User: The target is a phosphotyrosine protein phosphatase from Sphingomonadales: MKKVLFVCSQNRLRSPTAEQIFADHPGIEVSSAGTNADADNPLTPELVRWADMIFVMERTHREKLQRRFRGDLKSARIICLSIPDDYAFMDDGLVRLLRAKVGPHLPWKQPYQVVSGFSLATAPSPPHIRA
The starting binder is a nanobody, numbered sequentially along its chain: QVQLVESGGGLVQAGGSLRLSCTASGYTLSDTIMAWYRQAPGKERELVAAINRDGITGYADSVKGRFTISRDNTKNTVSLQMDSLKPEDTAVYYCNARAKLEDRPPRETFWGQGTQVTVSS

Modelled complex:
Amino acid sequence: MKKVLFVCSQNRLRSPTAEQIFADHPGIEVSSAGTNADADNPLTPELVRWADMIFVMERTHREKLQRRFRGDLKSARIICLSIPDDYAFMDDGLVRLLRAKVGPHLPWKQPYQVVSGFSLATAPSPPHIRA
Amino acid sequence: QVQLVESGGGLVQAGGSLRLSCTASGYTLSDTIMAWYRQAPGKERELVAAINRDGITGYADSVKGRFTISRDNTKNTVSLQMDSLKPEDTAVYYCNARAKLEDRPPRETFWGQGTQVTVSS
Repeated sequence: MKKVLFVCSQNRLRSPTAEQIFADHPGIEVSSAGTNADADNPLTPELVRWADMIFVMERTHREKLQRRFRGDLKSARIICLSIPDDYAFMDDGLVRLLRAKVGPHLPWKQPYQVVSGFSLATAPSPPHIRA
Repeated sequence: QVQLVESGGGLVQAGGSLRLSCTASGYTLSDTIMAWYRQAPGKERELVAAINRDGITGYADSVKGRFTISRDNTKNTVSLQMDSLKPEDTAVYYCNARAKLEDRPPRETFWGQGTQVTVSS
């Protein structure tokens, strides 16, 4: 189970949208946090140590994360999505952008792999989030 | 112990309406993100609607304009008003909450058991 953390400033719009739309993605456990002390879920050393992958929305979020939590990051991958603070929670454009930019980095098990030779795509399908 | 209980599902004719309700016990949901998901037989579960703590909502394209998510923090509930129902809306509908428990990162995910909605033509 890969542990994935989404980070923006306030944890109110962008990172909670990512958390919600990937909540049912197979093979991952998701959370979100904010870099600001008054964020809904502020970053903590425990949360940073928990993560195997960290998606930040902007370069400044990566800089704050690396500066403040250097000892806690260990081997976590940090990926900057370059998604500006222009979107409301669950905005259609934000959802499409998150799926396009985050999806390639997630562990995928193809839910209907017919070339396996065992049966047509009867393996449990992960929930797809369509907002 | 946090539990989510859905209600309000049933059988309805196409063009009809239903209102789903989800009540939490064992935790106050006022600072959480609440959502409804659905899963039709043989299909993947999909996000239908979500509402954040500030009341900002988002909807899947397939339900936009027909469904309305709302929350009532005094009753610790989230609701889904479903209007202009179509046969393709037939599914089990699941309530979802993501809550921060004091002693644990990350946020924990809670699911209801689901409520069946069947739309006949």
How does it sit?

Model: All structures and outcomes here are a model's predictions, plausible but unverified by measurement. The binder lies across a target helix, with CDR3 Arg98 and Arg107 pairing with its Glu19, and Tyr37 and Asn96 hydrogen-bonding to its Gln20. CDR2 covers the target's Phe89 and Met90 and reaches its Asp40, while CDR3 Pro105 and Pro106 rest on the target's Leu47 and Trp50. This design is the first template, the best so far against which each round is compared.

User: Any binding penalty from I51V/D54H/R98K?

Model: Yes, a predicted penalty. In CDR2, Val51 skims the target's Phe89 as isoleucine does, and His54 adds a hydrogen bond to the target's Asp40. But Lys98 merely leans on the target's Gln20, giving up arginine's salt bridge to Glu19 and hydrogen bond to the Val30 backbone. That loss may outweigh the gain, though the three substitutions cannot be separated.

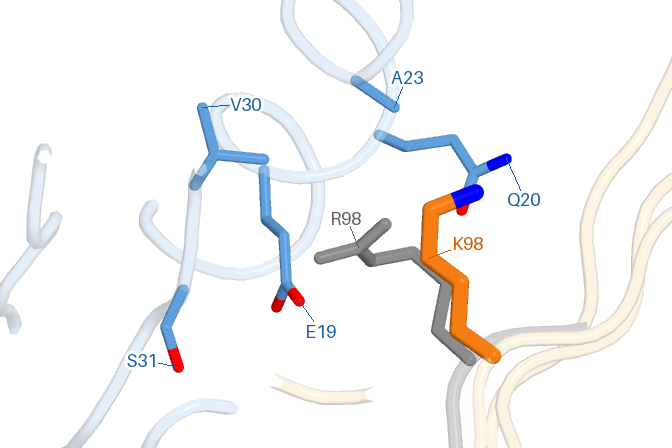
R98K near the target's Glu19, Gln20 and Val30, with the old side chain gray, the new one orange and target residues blue. Each close-up shows one of several predicted models, with close polar atoms joined by dashes; the text goes by what most predictions agree on, which may be fewer bonds.

User: Suppose R107A were present. Would this nanobody become a poorer binder?

Model: No, it is predicted to be about as good as before. Arg107 hydrogen-bonds to the target's Asn11 and Ser32 and pairs with Glu19, whereas alanine only grazes Ser31. Perhaps those bonds just repay the cost of immobilizing a long side chain and stripping away its water.

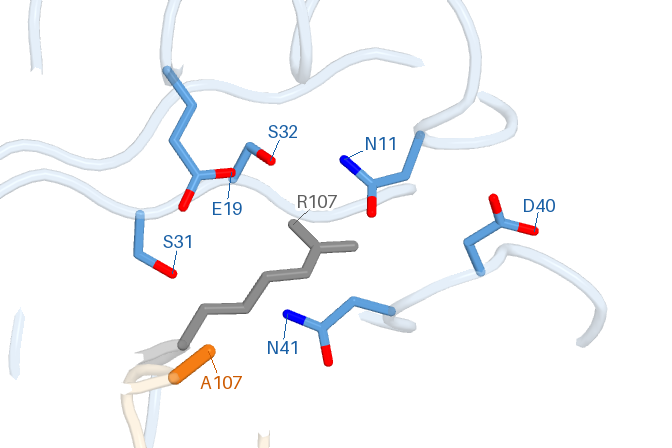
R107A beside the target's Asn11, Glu19 and Ser32.

User: Would R107N be a step backward?

Model: No, more like standing still in the predictions. Asparagine drops the same bonds and only brushes the target's Ser31 and Asn41, again suggesting that Arg107 is dispensable.

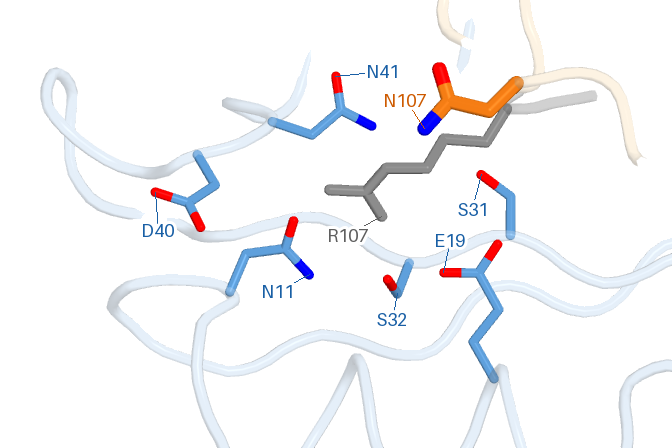
R107N with the target's Glu19, Ser31 and Asn41.

User: Would N52D be considered an affinity-maturing change?

Model: No, predicted affinity stays flat. The similarly shaped aspartate keeps this CDR2 position against the target's Phe89. The binder resettles, bringing its Arg53 near the target's like-charged Arg12, at no evident net cost.

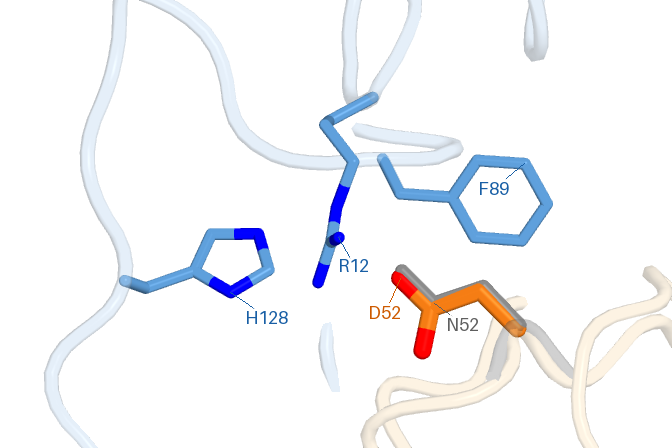
N52D near the target's Arg12 and Phe89, with the old binder laid onto the new pose.

User: Would the G58L/R98Q/K100N variant hurt the binder's grip?

Model: Yes, it is predicted to weaken binding severely. No reliable arrangement emerges, so the new contacts are unknown. The substitutions remove the CDR3 positive charges that meet the target's Glu19 and Asn41, and add CDR2 bulk beside its Met90. Any of them could be responsible.

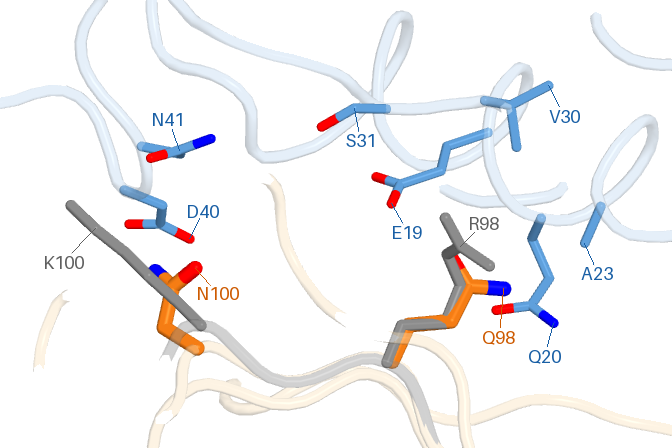
R98Q/K100N near the target's Glu19, Val30 and Asn41, with the variant laid onto the earlier design's pose.

User: Any binding penalty from R53L/I56V/G58S?

Model: Yes, the model predicts one. Within CDR2, Val56 still meets the target's Phe89 and Ser58 settles against its Met90, but Leu53 finds no lasting partner to replace arginine's salt bridge with Asp40. Framework Arg45 also loses the target's Asp24. The missing charge pairs are plausible causes, but no substitution is isolated.

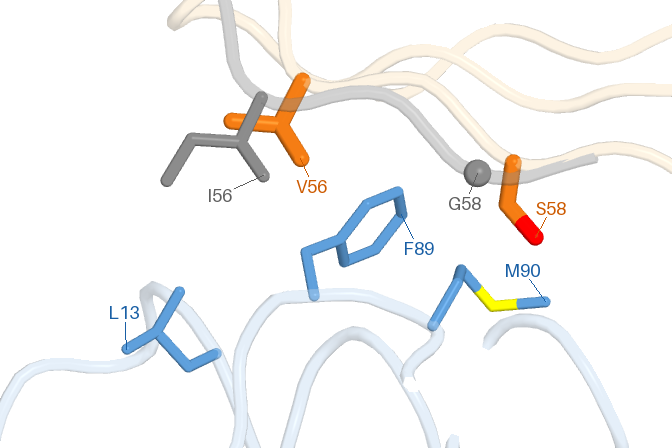
G58S/I56V beside the target's Leu13, Phe89 and Met90.

User: Suppose D54S were present. Would the nanobody bind less well?

Model: No, it is expected to bind better. CDR2 Asp54 hardly reaches the target's Arg12, while serine hydrogen-bonds to both Arg12 and Asp40. Removing a negative charge probably lets the loop approach Asp40. The binder shifts, losing framework salt bridges but bringing its Ile56 onto the target's Arg12 and Leu13. D54S joins the template.

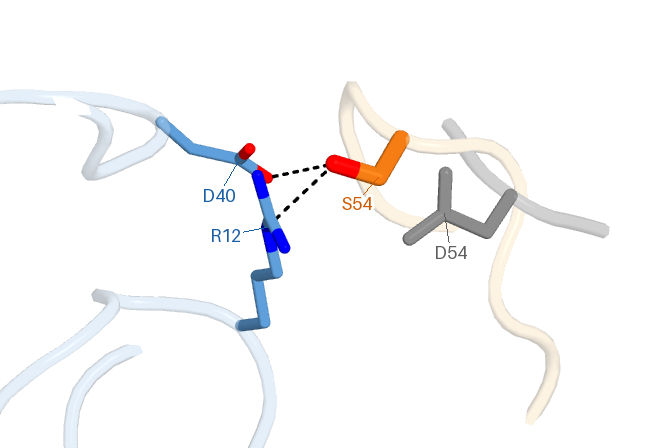
D54S with the target's Arg12 and Asp40.

User: Would R98D be a step backward?

Model: Yes, predicted binding worsens sharply. Arg98 pairs with the target's Glu19, lies against Ala23 and bonds to the Val30 backbone. Aspartate instead sets a negative charge beside Glu19, and the binder's Lys100 and Arg107 lose hydrogen bonds as it moves. Repulsion replacing attraction is the likely cause.

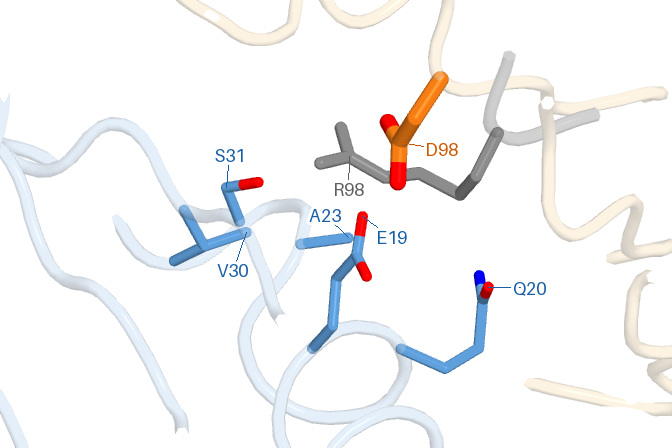
R98D near the target's Glu19, Ala23 and Val30.

User: Would T109Y count as affinity maturation?

Model: No, it erodes predicted affinity. CDR3 Thr109 only skirts the target's Ala23 and Asp24. Tyrosine presses against Ala23 and Val30, but the binder's Arg98 loses Ala23 and its Lys100 loses Asn41. The large ring seems to displace useful contacts.

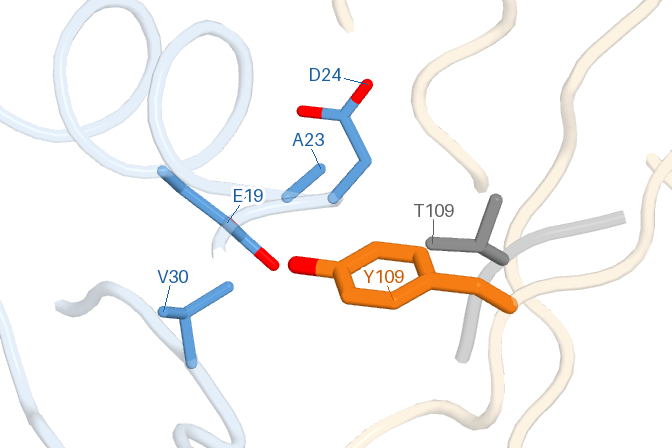
T109Y among the target's Ala23, Asp24 and Val30.

User: Would the A35N variant loosen the grip?

Model: Yes, modelled binding weakens. CDR1 Ala35 sits just at the reach of the target's Gln20. Asparagine hydrogen-bonds to it, but the binder's Asn96 loses its own bond there, and framework Asp61 leaves the target's Asp92. The new amide apparently competes for a partner already taken.

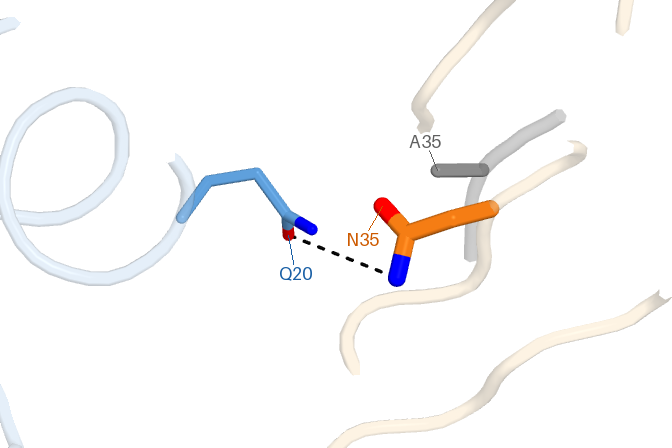
A35N next to the target's Gln20.

User: Any binding penalty from I33E?

Model: Yes, a penalty is predicted. In this template, CDR1 Ile33 lightly contacts the target's Pro16, Glu19, Gln20 and Phe89. Glutamate lies against Gln20 but brings its charge near Glu19, and the binder's Ser54 loses bonds to Arg12 and Asp40. An acid probably suits this partly greasy, partly acidic spot poorly.

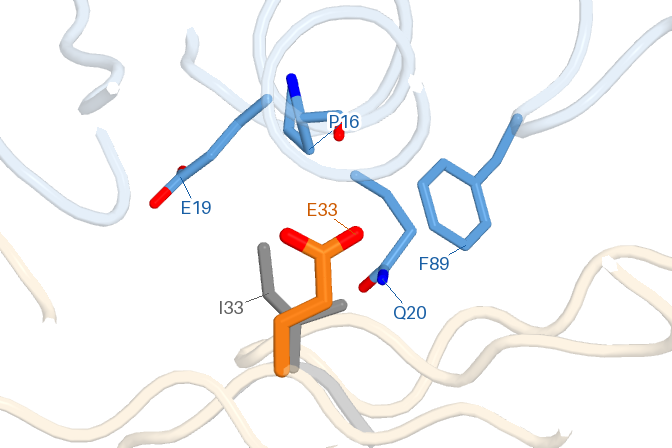
I33E near the target's Pro16, Glu19, Gln20 and Phe89.

User: Suppose R107P were present. Would that make a poorer binder?

Model: No, a better one, by prediction. Proline trades arginine's polar bonds for a snug contact with the target's Ser31. The binder's Arg53 now pairs with Glu19, and its Pro105 gains Trp50. Since alanine and asparagine are neutral on the earlier template, removing arginine alone seems insufficient; proline may stiffen CDR3 in a helpful shape. R107P is carried forward.

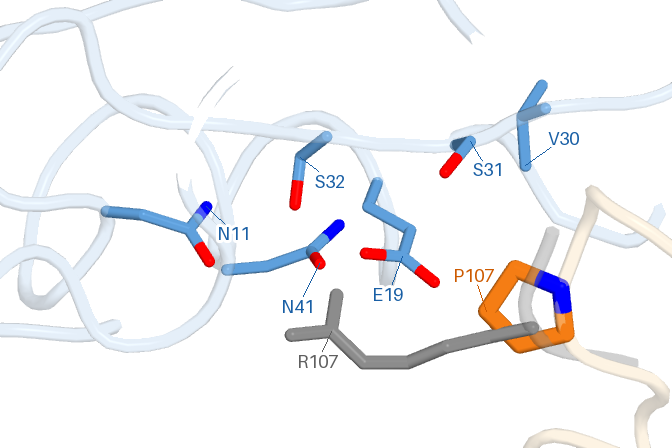
R107P beside the target's Glu19, Ser31 and Ser32.

User: Would T109N set the binder back?

Model: No, predicted binding stands still. Where threonine grazes the target's Ala23, asparagine hydrogen-bonds to Asp24. It seems to fit more easily than tyrosine, but the bond may merely replace one to water. Thr109 stays.

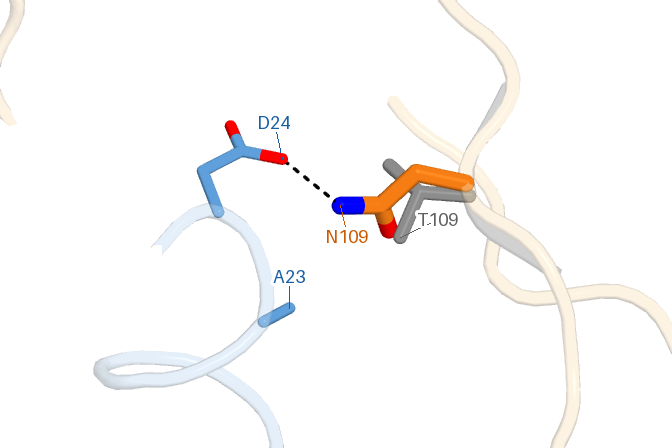
T109N with the target's Ala23 and Asp24.

User: Would I51R/S54T/K100R be an affinity-maturing change?

Model: Yes, it matures predicted affinity. Arg51 remains marginal to the target's Phe89, and Thr54 nestles against Arg12 and Asp40 without serine's hydrogen bonds. In CDR3, Lys100's bond to the target's Asn41 gives way to an arginine that lies along Asn41, bonds to Asn11 and pairs with Asp40. This round cannot apportion credit, and all three enter the template.

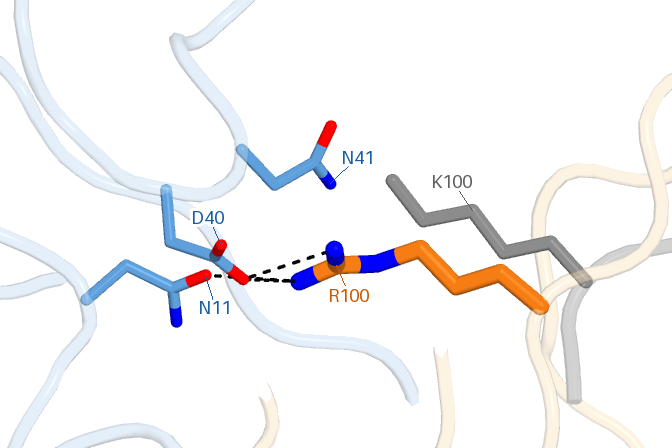
K100R among the target's Asn11, Asp40 and Asn41.

User: Would the R51G/R53S/Y59M variant hurt the grip?

Model: Yes, a large predicted loss. CDR2 positions 51 and 59 have only glancing contact with the target before and after. Ser53, however, forfeits arginine's salt bridge to the target's Glu19, and the binder's Asn52 and Thr54 slip off Phe89 and Asp40. Losing Arg53 is one suspect; a loop loosened by glycine is another.

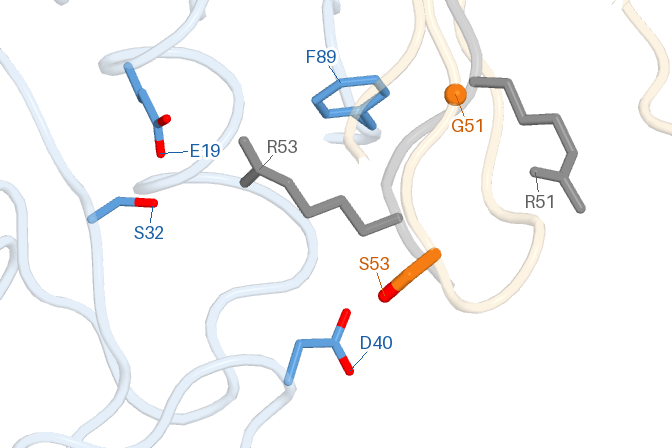
R53S/R51G near the target's Glu19, Asp40 and Phe89.

User: Any binding penalty from N52L?

Model: Yes, there is a computed penalty. Asn52 now hydrogen-bonds to the backbone of the target's Arg12 while touching Phe89. Leucine keeps Phe89 and adds Pro16, but cannot make that bond, and the binder's Arg53 loses Glu19. With aspartate tolerated earlier, this position seems to prefer a compact polar side chain.

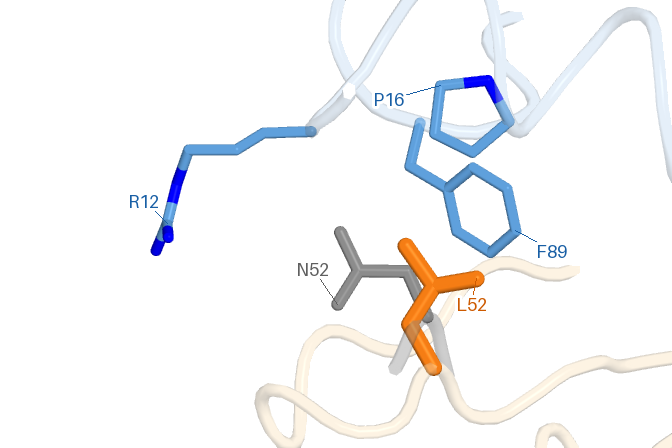
N52L with the target's Arg12, Pro16 and Phe89.

User: Suppose F110D were present. Would binding be poorer?

Model: Yes, much poorer in the model. CDR3 Phe110 has no consistent target partner, and aspartate just brushes the target's Ile129, so direct contacts do not explain it. The ring may support CDR3's shape: without it the binder moves, and its Arg53 and Arg100 lose the target's Glu19 and Asn11, respectively.

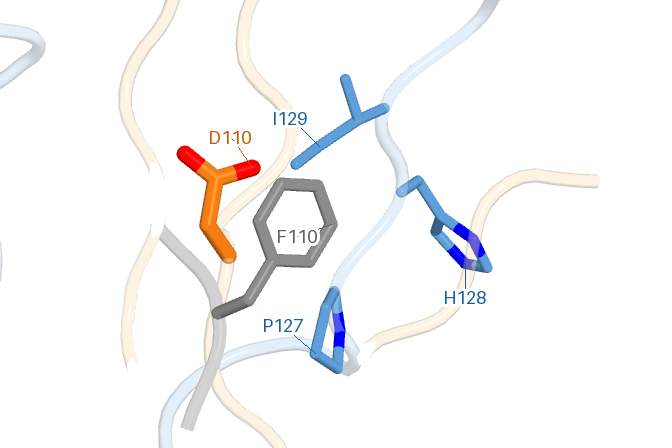
F110D near the target's Pro127, His128 and Ile129.

User: Would R100K be a step backward?

Model: Yes, predicted binding worsens. Lysine hydrogen-bonds to the target's Asn41 but loses arginine's links to Asn11 and Asp40. Both are positive, so arginine's reach and broad bonding head probably matter. This reversal shows that Arg100 contributes in its own right.

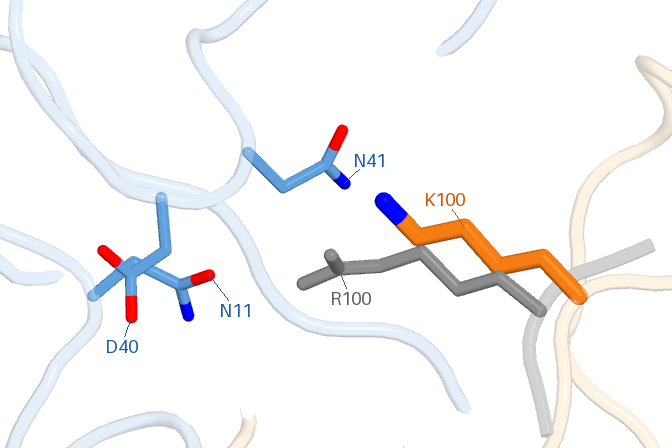
R100K beside the target's Asn11, Asp40 and Asn41.

User: Which design comes out best?

Model: The one carrying I51R/D54T/K100R/R107P, predicted to bind far better than the start, with a confidently modelled interface: QVQLVESGGGLVQAGGSLRLSCTASGYTLSDTIMAWYRQAPGKERELVAARNRTGITGYADSVKGRFTISRDNTKNTVSLQMDSLKPEDTAVYYCNARARLEDRPPPETFWGQGTQVTVSS

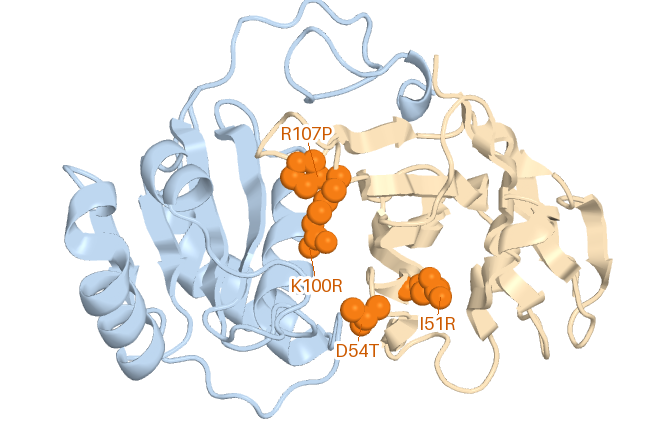
The whole final complex, with the target pale blue, the binder pale orange and side chains that differ from the start as orange spheres.

User: So what does this target want from a binder?

Model: The predictions favor arginines facing its acidic residues: binder Arg98 at Glu19 and the Val30 backbone, and Arg100 at Asp40 and Asn11. Arg53 also pairs with Glu19, though it is never changed alone. They favor a small, uncharged hydroxyl side chain at binder position 54, against the target's Arg12 and Asp40, and a compact polar one at 52. Proline suits 107, beside the binder prolines resting on the target's Trp50, and Phe110 is worth keeping, probably as loop support.

The target's Gln20 appears well served by the binder's Tyr37 and Asn96, with Ala35 left small. The predictions disfavor acids at binder positions 33 and 98 near Glu19, lysine in place of Arg100, leucine at 52 and a bulky ring at 109. An added contact is little help here if it displaces others.